# Mutating a minibinder against a DUF192 domain-containing protein

The target is a DUF192 domain-containing protein from Bryobacterales bacterium.

Target sequence: MRRLALWVAVLTLGLAACGGPGTAMKPEEYYTIPLRFPNGKTIRVEQLSDPRDIQRGMMFREEMREDRGMLFYHGKPGYYSYWMYQVRIPLDIIWLDSRKRIVQVVHGAPPCSGPQEKCPVYGGGYEAQYVLEVRAGTARANGLRPGVQLEF

Starting binder: DEDLEEVQELMEENAEIYLRFLESGGEGSEDHFQEFQKKYNRMERIIEASGGSLDLDDEDREFMEAVKEMKRRMQLAFARNA

Co-folded model of the target and the binder:
């Protein structure tokens, strides 16, 4: 409830008073929430639930901080495939079920500049509802493996 | 035996879904892909659980390779940027 109200309020206030921190992105695209690993570490994740934001993902970004991530919301359980087309840094890709438990991890997915049809596709082997992307190596460093519960 | 028949049926069902995808000009709804992927995943789990004991003949193996390619083509149509 409060998080949904905050999103609506941020969109409204951002449009009216916005000086936006990013050059190419709206202020709401930089809104982050905490995500906690079982070892107690907390990172800040950008939330993507709008289909247009999900389509773009990490494309063309030059870096991701070790304490940051990208969290994709899919709205319903399903089989969701991802690729690294035009993603410029290696990533760990983590699929979560509706209870926010890890069902699949792809470690260190490499960049793919194209052509698009030659880029490997990851995921889709397990039903998921959320996908978390973090800097490559984060999953191993923090014990993120199938069965682990995340909090956000 | 029942596992072999289920695998063969799942392959046929996946091929039928893929044909509908082609008839739409590759613009089939993501719901068709979700159904395809669910059946494909079920098939893989049956094969894995069998430990190689399923009596797949050469025709079944060729059909399975075709279904794998169908999956890849549909994944390309519905994949999202990481």
């Amino acid at each position: 409830m409060r998080r949904l109200a905050l999103w609506v309020a941020v969109l409204t206030l951002g449009l009216a008073a916005c000086g936006g921190p990013g050059t190419a992105m709206k202020p709401e695209e930089y809104y982050t929430i905490p995500l906690r690993f079982p070892n107690g570490k907390t990172i800040r994740v950008e939330q993507l639930s709008d289909p247009r934001d999900i389509q773009r993902g990490m494309m063309f970004r030059e870096e991701m901080r070790e304490d940051r991530g990208m969290l994709f919301y899919h709205g319903k359980p399903g089989y969701y495939s991802y690729w690294m087309y035009q993603v410029r840094i290696p990533l760990d890709i983590i699929w979560l079920d509706s209870r926010k438990r890890i069902v699949q991890v792809v470690h260190g997915a490499p960049p793919c500049s194209g052509p698009q049809e030659k880029c490997p596709v990851y995921g889709g082997g397990y039903e998921a509802q959320y996908v978390l992307e973090v800097r490559a190596g984060t999953a191993r460093a923090n014990g993120l493996r199938p069965g682990v519960q995340l909090e956000f | 035996d029942e596992d072999l028949e289920e695998v063969q049926e799942l392959m046929e069902e996946n091929a039928e879904i893929y044909l509908r995808f082609l008839e739409s000009g590759g613009e089939g709804s993501e719901d068709h892909f979700q159904e395809f992927q669910k059946k494909y995943n079920r098939m893989e789990r049956i094969i894995e659980a069998s430990g190689g004991s399923l009596d797949l003949d050469d025709e079944d193996r060729e059909f399975m390779e075709a279904v794998k390619e169908m999956k890849r083509r549909m994944q390309l149509a519905f994949a999202r940027n990481a």

Every structure and binding outcome here comes from computation, with nothing measured.

## Design 1

With Arg80 to Val in place, the binder is predicted to bind better, and this becomes the running best. In the binder's terminal loop, arginine lies against target Ile54, His74, Tyr80 and Tyr82. Valine keeps Tyr82, reaches Phe72 and preserves the backbone hydrogen bonds to target Ser81 and Trp83. A compact hydrophobe probably suits this aromatic patch better than a long, charged chain.

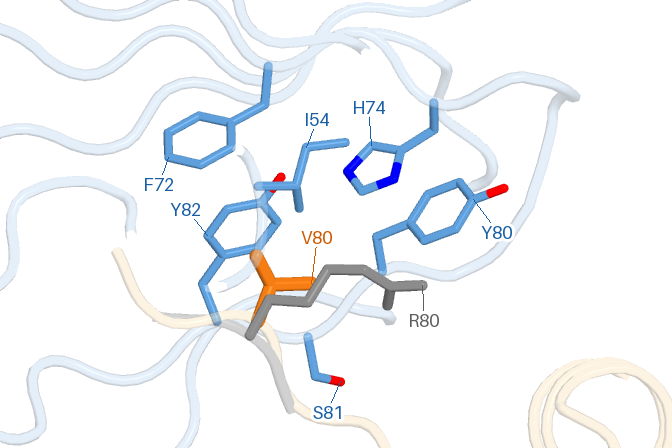
Arg80 to Val near target Phe72 and Tyr82, with the old side chain gray, the new one orange and target residues blue. Throughout, dashed lines are the polar contacts of just the one model drawn; a bond that most other predictions lack is treated as absent in the text.

## Design 2

After Asn41 to Lys and Ala79 to Val, predicted binding is weaker than for the running best. In binder helix 2, lysine loses asparagine's hydrogen bond to the target Gly124 backbone. In the loop, valine adds target Tyr82 and Val121 to alanine's Trp83 contact. Either could be responsible, so both are dropped.

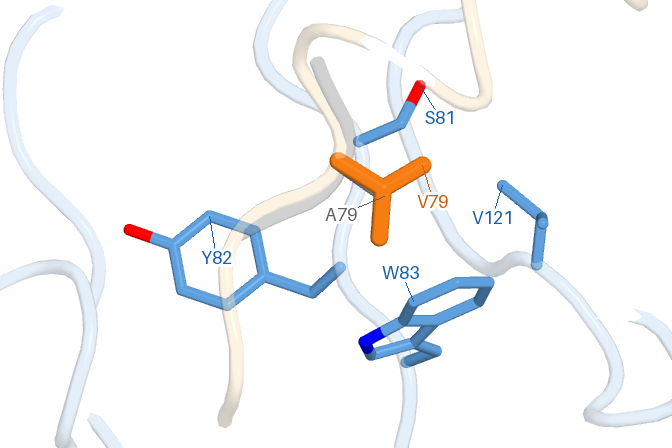
Ala79 to Val beside target Tyr82, Trp83 and Val121.

## Design 3

The predicted effect of Gln34 to His, Lys38 to Glu, Leu76 to Asn and Asn81 to Phe is that binding gets much weaker. The variant cannot be placed reliably, so its contacts are unknown. The original Gln34 and Lys38 rest on target Tyr79, while Leu76 and Asn81 meet target Trp83. Phenylalanine cannot reproduce Asn81's side-chain hydrogen bonding, but no single mutation can be blamed.

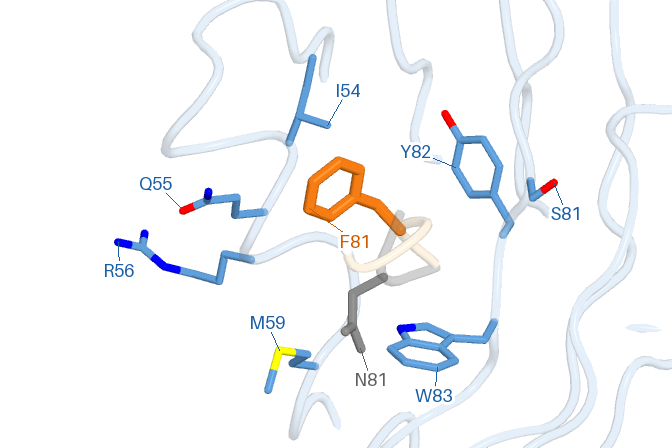
Asn81 to Phe, overlaid on the earlier pose, near target Met59 and Trp83.

## Design 4

Incorporating Asp31 to Gln and Val80 to Asn is expected to reduce affinity. Neutral glutamine gives up helix 2's salt bridge to target Lys76. Asparagine gains a hydrogen bond to the target Ser81 backbone but trades Phe72 for Ile54. The lost charge pair or the polar group among aromatics could explain the drop.

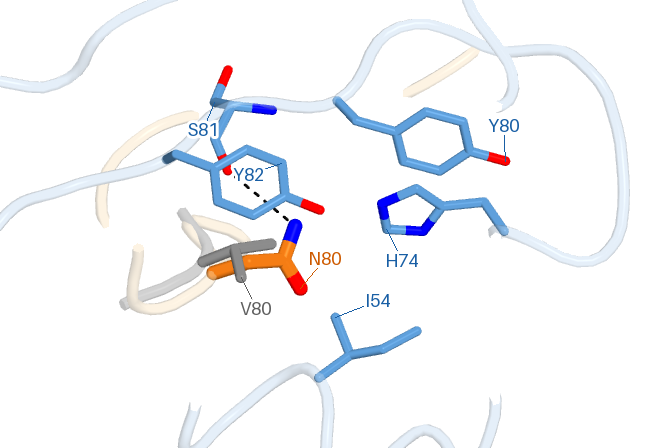
Val80 to Asn near target Ile54, Ser81 and Tyr82, with the old binder overlaid on the new pose.

## Design 5

One would expect the variant with Glu30 to Ile, Phe33 to Leu, Arg72 to Lys and Ala79 to Met to bind far more weakly than the running best. Binder position 30 still only grazes target Tyr80, and Leu33 loses phenylalanine's light touch on target Tyr79 and Ser81. In helix 3, lysine lacks arginine's hydrogen bonds to the target Glu117 and Cys119 backbones. Methionine touches more of the target than alanine, without rescuing the combination.

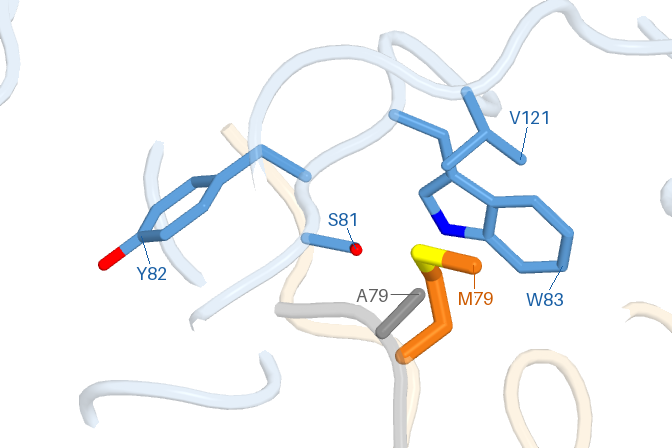
Ala79 to Met near target Tyr82, Trp83 and Val121, with the old binder overlaid on the new pose.

## Design 6

With Glu9 to Arg, Glu12 to Asp, Phe33 to Tyr and Gln75 to Asp, the modelled binder binds better, and all four carry forward. Asp12, in helix 1, forms a new salt bridge with target Arg3, and Tyr33's added hydroxyl allows a hydrogen bond to target Ser81. Arg9 makes no lasting contact, and Asp75 stays against target Val121. Binder Leu19 and Leu22 also meet target Val10 and Leu15, so the credit cannot be divided.

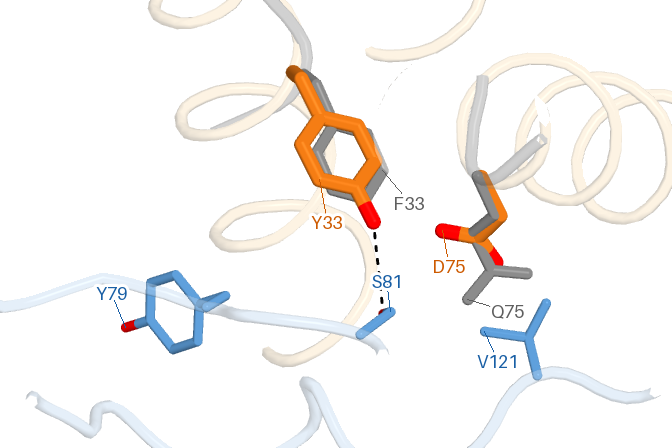
Gln75 to Asp and Phe33 to Tyr near target Tyr79, Ser81 and Val121, with the old binder overlaid on the new pose.

## Design 7

After Asp12 to Glu, Asn41 to Ala, Phe63 to Leu and Val80 to Arg, predicted binding is about the same, so the running best stands. Glu12 loses the bridge to target Arg3, and Leu63 loses target Arg3 and Trp7. Arg80 swaps target Ile54 and Phe72 for His74, while Ala41 exchanges its Gly124 hydrogen bond for contact with target Tyr79. Gains and losses may be cancelling.

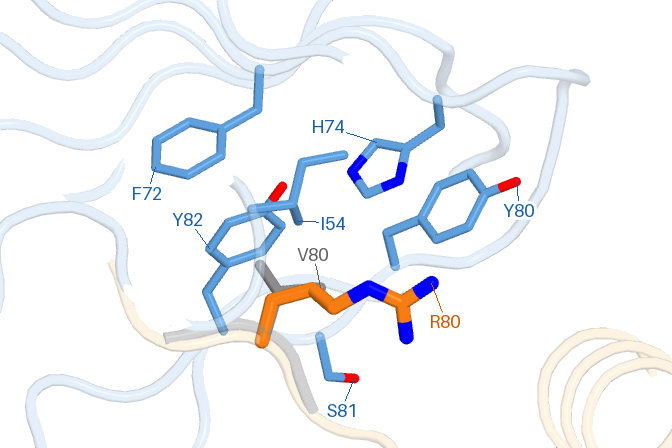
Val80 to Arg among target Phe72, His74 and Tyr82.

## Design 8

Phe63 to Asp with Arg72 to Asn is predicted to leave binding about the same, and neither is kept. Both sit in binder helix 3. Aspartate touches target Leu6 instead of Arg3 and Trp7, and asparagine drops what is by now only a faint contact with target Glu117. Phenylalanine's contact with the target's N-terminal helix seems dispensable.

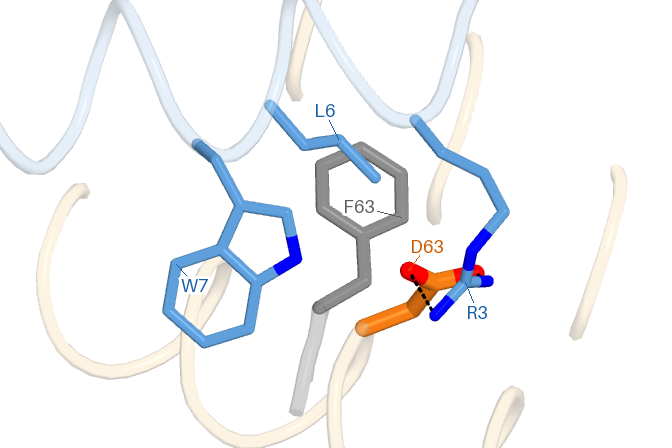
Phe63 to Asp near target Arg3, Leu6 and Trp7.

## Design 9

Incorporating Gln8 to Asn and Leu76 to Gly is not expected to alter affinity much, and the running best stays. Binder Gln8 only brushes target Arg3, and asparagine loses that. Leu76 lies against target Ala17, Trp83, Gln116 and Glu117, whereas glycine just grazes Trp83. The contacts don't explain why this costs so little.

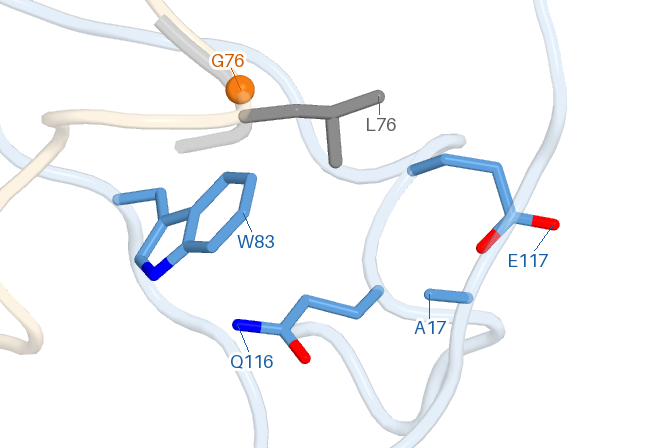
Leu76 to Gly near target Ala17, Trp83, Gln116 and Glu117.

## Design 10

One would expect the variant with Arg20 to Glu, Arg73 to Lys, Asp75 to Gln and Val80 to Arg to bind more weakly than the running best. Binder position 20 stays off the interface, and Gln75 keeps target Val121. Lys73 loses target Leu11, and Arg80 again gives up target Phe72. That last change fits Design 1, though it isn't isolated here.

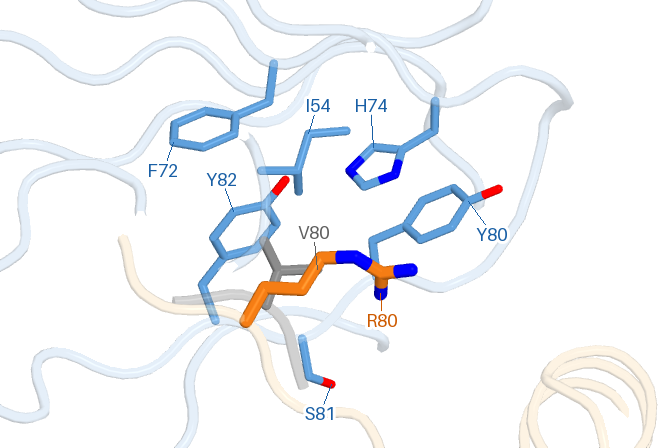
Val80 to Arg beside target Ile54, Phe72, His74 and Tyr80.

## Design 11

With Asn41 to Ala and Glu44 to Met, the binder is predicted to bind better, giving a new running best. Alanine gives up the target Gly124 hydrogen bond but sits against Tyr79 and Gly125, and binder Arg45 gains contact with target Tyr126. Binder Tyr33 loses its hydrogen bond, and position 44 has no lasting contact either way. A small side chain may fit this glycine-rich loop, but Ala41 also appeared in the neutral Design 7, and Met44 may contribute.

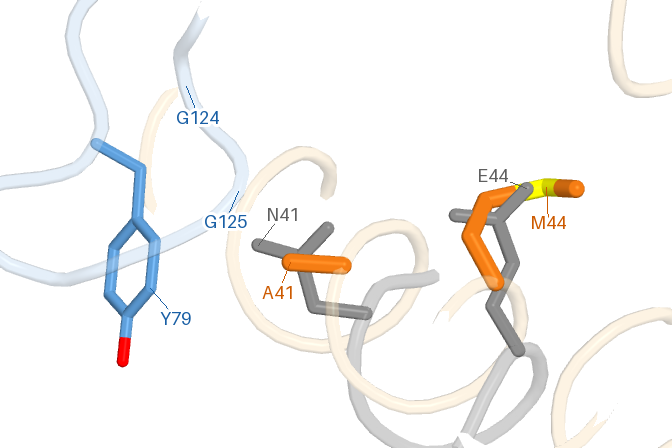
Asn41 to Ala and Glu44 to Met, with target Tyr79, Gly124 and Gly125.

## Design 12

After Tyr18 to Phe and Phe63 to Trp, computed binding is essentially unchanged, and neither is retained. Binder Phe18 adds target Leu15 to its Val10 contact, and the larger Trp63 adds target Leu6 to Arg3 and Trp7. More hydrophobic contact along this end of the target apparently buys little.

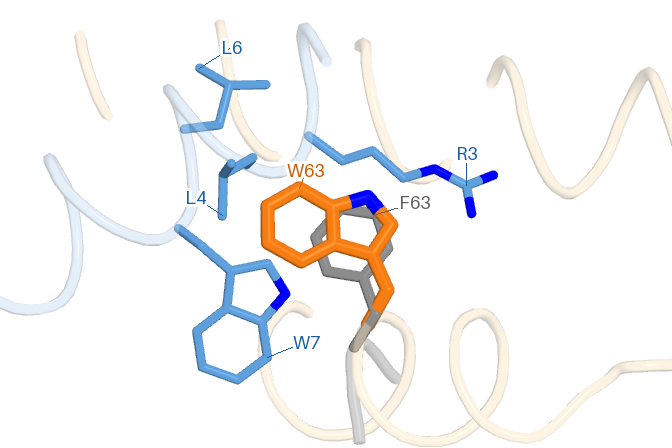
Phe63 to Trp against target Arg3, Leu6 and Trp7.

## Design 13

The predicted effect of Tyr33 to Leu is that binding gets much weaker. Tyrosine only lightly touches target Tyr79 and Ser81, and leucine makes no lasting contact. Binder Gln37 also loses its hydrogen bond to target Ser81, and binder Asn81 its packing against target Trp83. The ring may hold neighboring contacts in position, which would also fit Design 5.

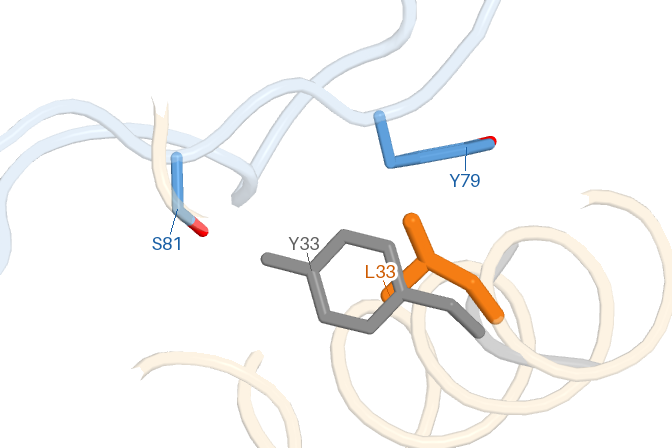
Tyr33 to Leu beside target Tyr79 and Ser81.

## Design 14

Incorporating Ala15 to Val, Leu22 to Val, Leu76 to Ala and Ala82 to Ile is predicted to reduce affinity sharply. Binder Val15 gains target Leu6, Val22 loses target Leu15, and Ala76 retains only target Trp83. The terminal Ile82 keeps its backbone hydrogen bonds to target Met58 and Trp83 while pressing against Tyr82, Val87, Ile93 and Glu133. Since Gly76 was tolerated, crowding at position 82 is one suspect, as are the helix 1 changes.

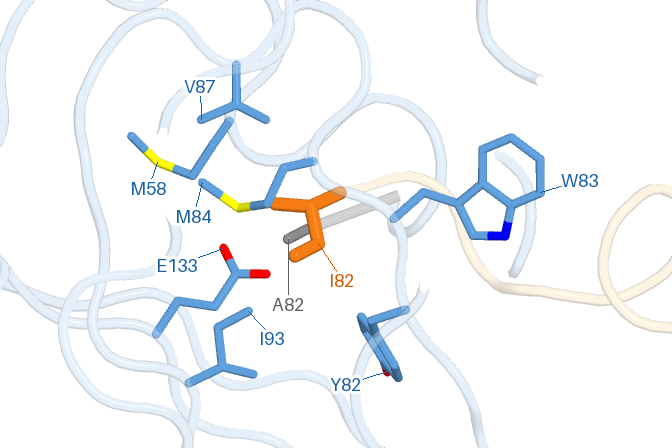
Ala82 to Ile among target Met58, Tyr82, Trp83, Val87, Ile93 and Glu133.

## Design 15

One would expect the variant with Leu56 to Phe, Arg73 to Glu, Asp75 to Glu and Val80 to Arg to bind far more weakly than the running best. Binder loop position 56 stays clear of the target, and Glu75 keeps target Val121. Glu73 loses arginine's hydrogen bond to the target Leu11 backbone, which a carboxylate cannot donate. Arg80 again trades target Phe72 for His74, and both losses may matter.

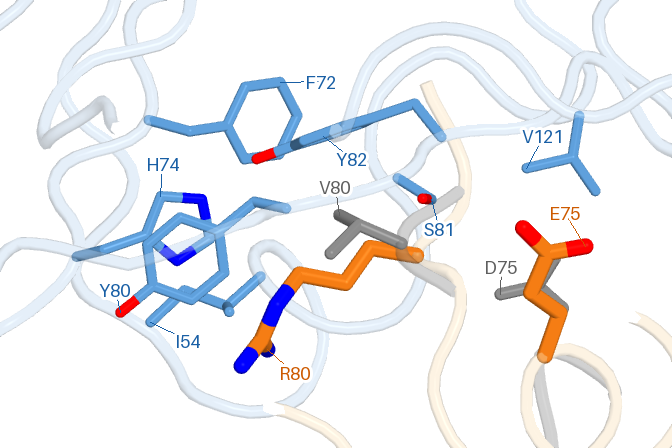
Val80 to Arg and Asp75 to Glu near target Phe72, His74, Tyr82 and Val121.

## Design 16

With Asp12 to Ser, Glu16 to Ile, Glu30 to Asp and Ala82 to Val, the binder is predicted to bind worse. Ser12 loses the salt bridge to target Arg3, position 16 stays out of contact, and Asp30 no longer brushes target Tyr80. Val82 adds contact with target Tyr82, Trp83, Met84 and Glu133. A branched terminal residue again accompanies a decline, though other mutations come with it both times.

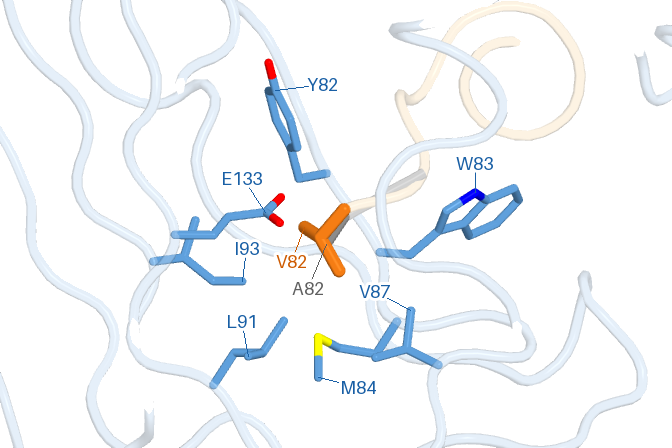
Ala82 to Val near target Tyr82, Trp83, Met84 and Glu133.

## What the target wants

The overall best is Design 11, which accumulates the mutations of Designs 1, 6 and 11. It has a confidently modelled interface and is predicted to bind far better than the start.

Final binder: DEDLEEVQRLMDENAEIYLRFLESGGEGSEDHYQEFQKKYARMMRIIEASGGSLDLDDEDREFMEAVKEMKRRMDLAFAVNA

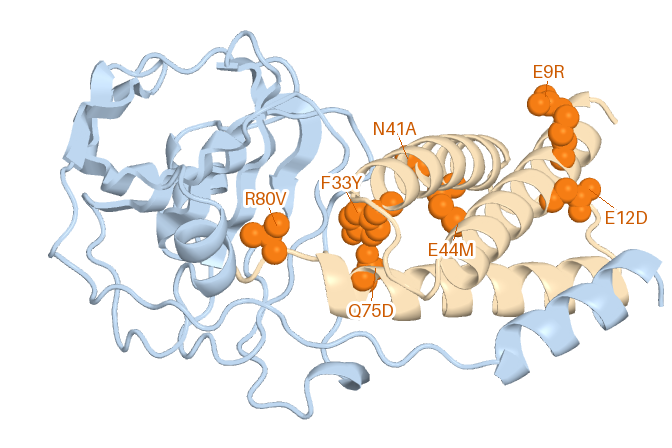
The final complex, with the target pale blue, the binder pale orange and the changed side chains as orange spheres.

The predictions favor a terminal loop whose backbone pairs with target Met58, Ser81 and Trp83, with a compact hydrophobe at binder position 80 against target Phe72 and Tyr82. They also favor an aromatic at binder position 33. These two side-chain preferences each rest on a single-mutation comparison.

More tentatively, they favor small residues at binder positions 41, 79 and 82, and keeping the hydrogen bonding of Gln34, Arg73 and Asn81. Binder Asp31 and Asp12 supply acidic partners for target Lys76 and Arg3, while binder positions 63 and 76 appear tolerant.

The predictions argue against leucine at 33, arginine at 80 and, less firmly, extra bulk at 79 or 82. Touching more of the target is not by itself enough to improve predicted binding.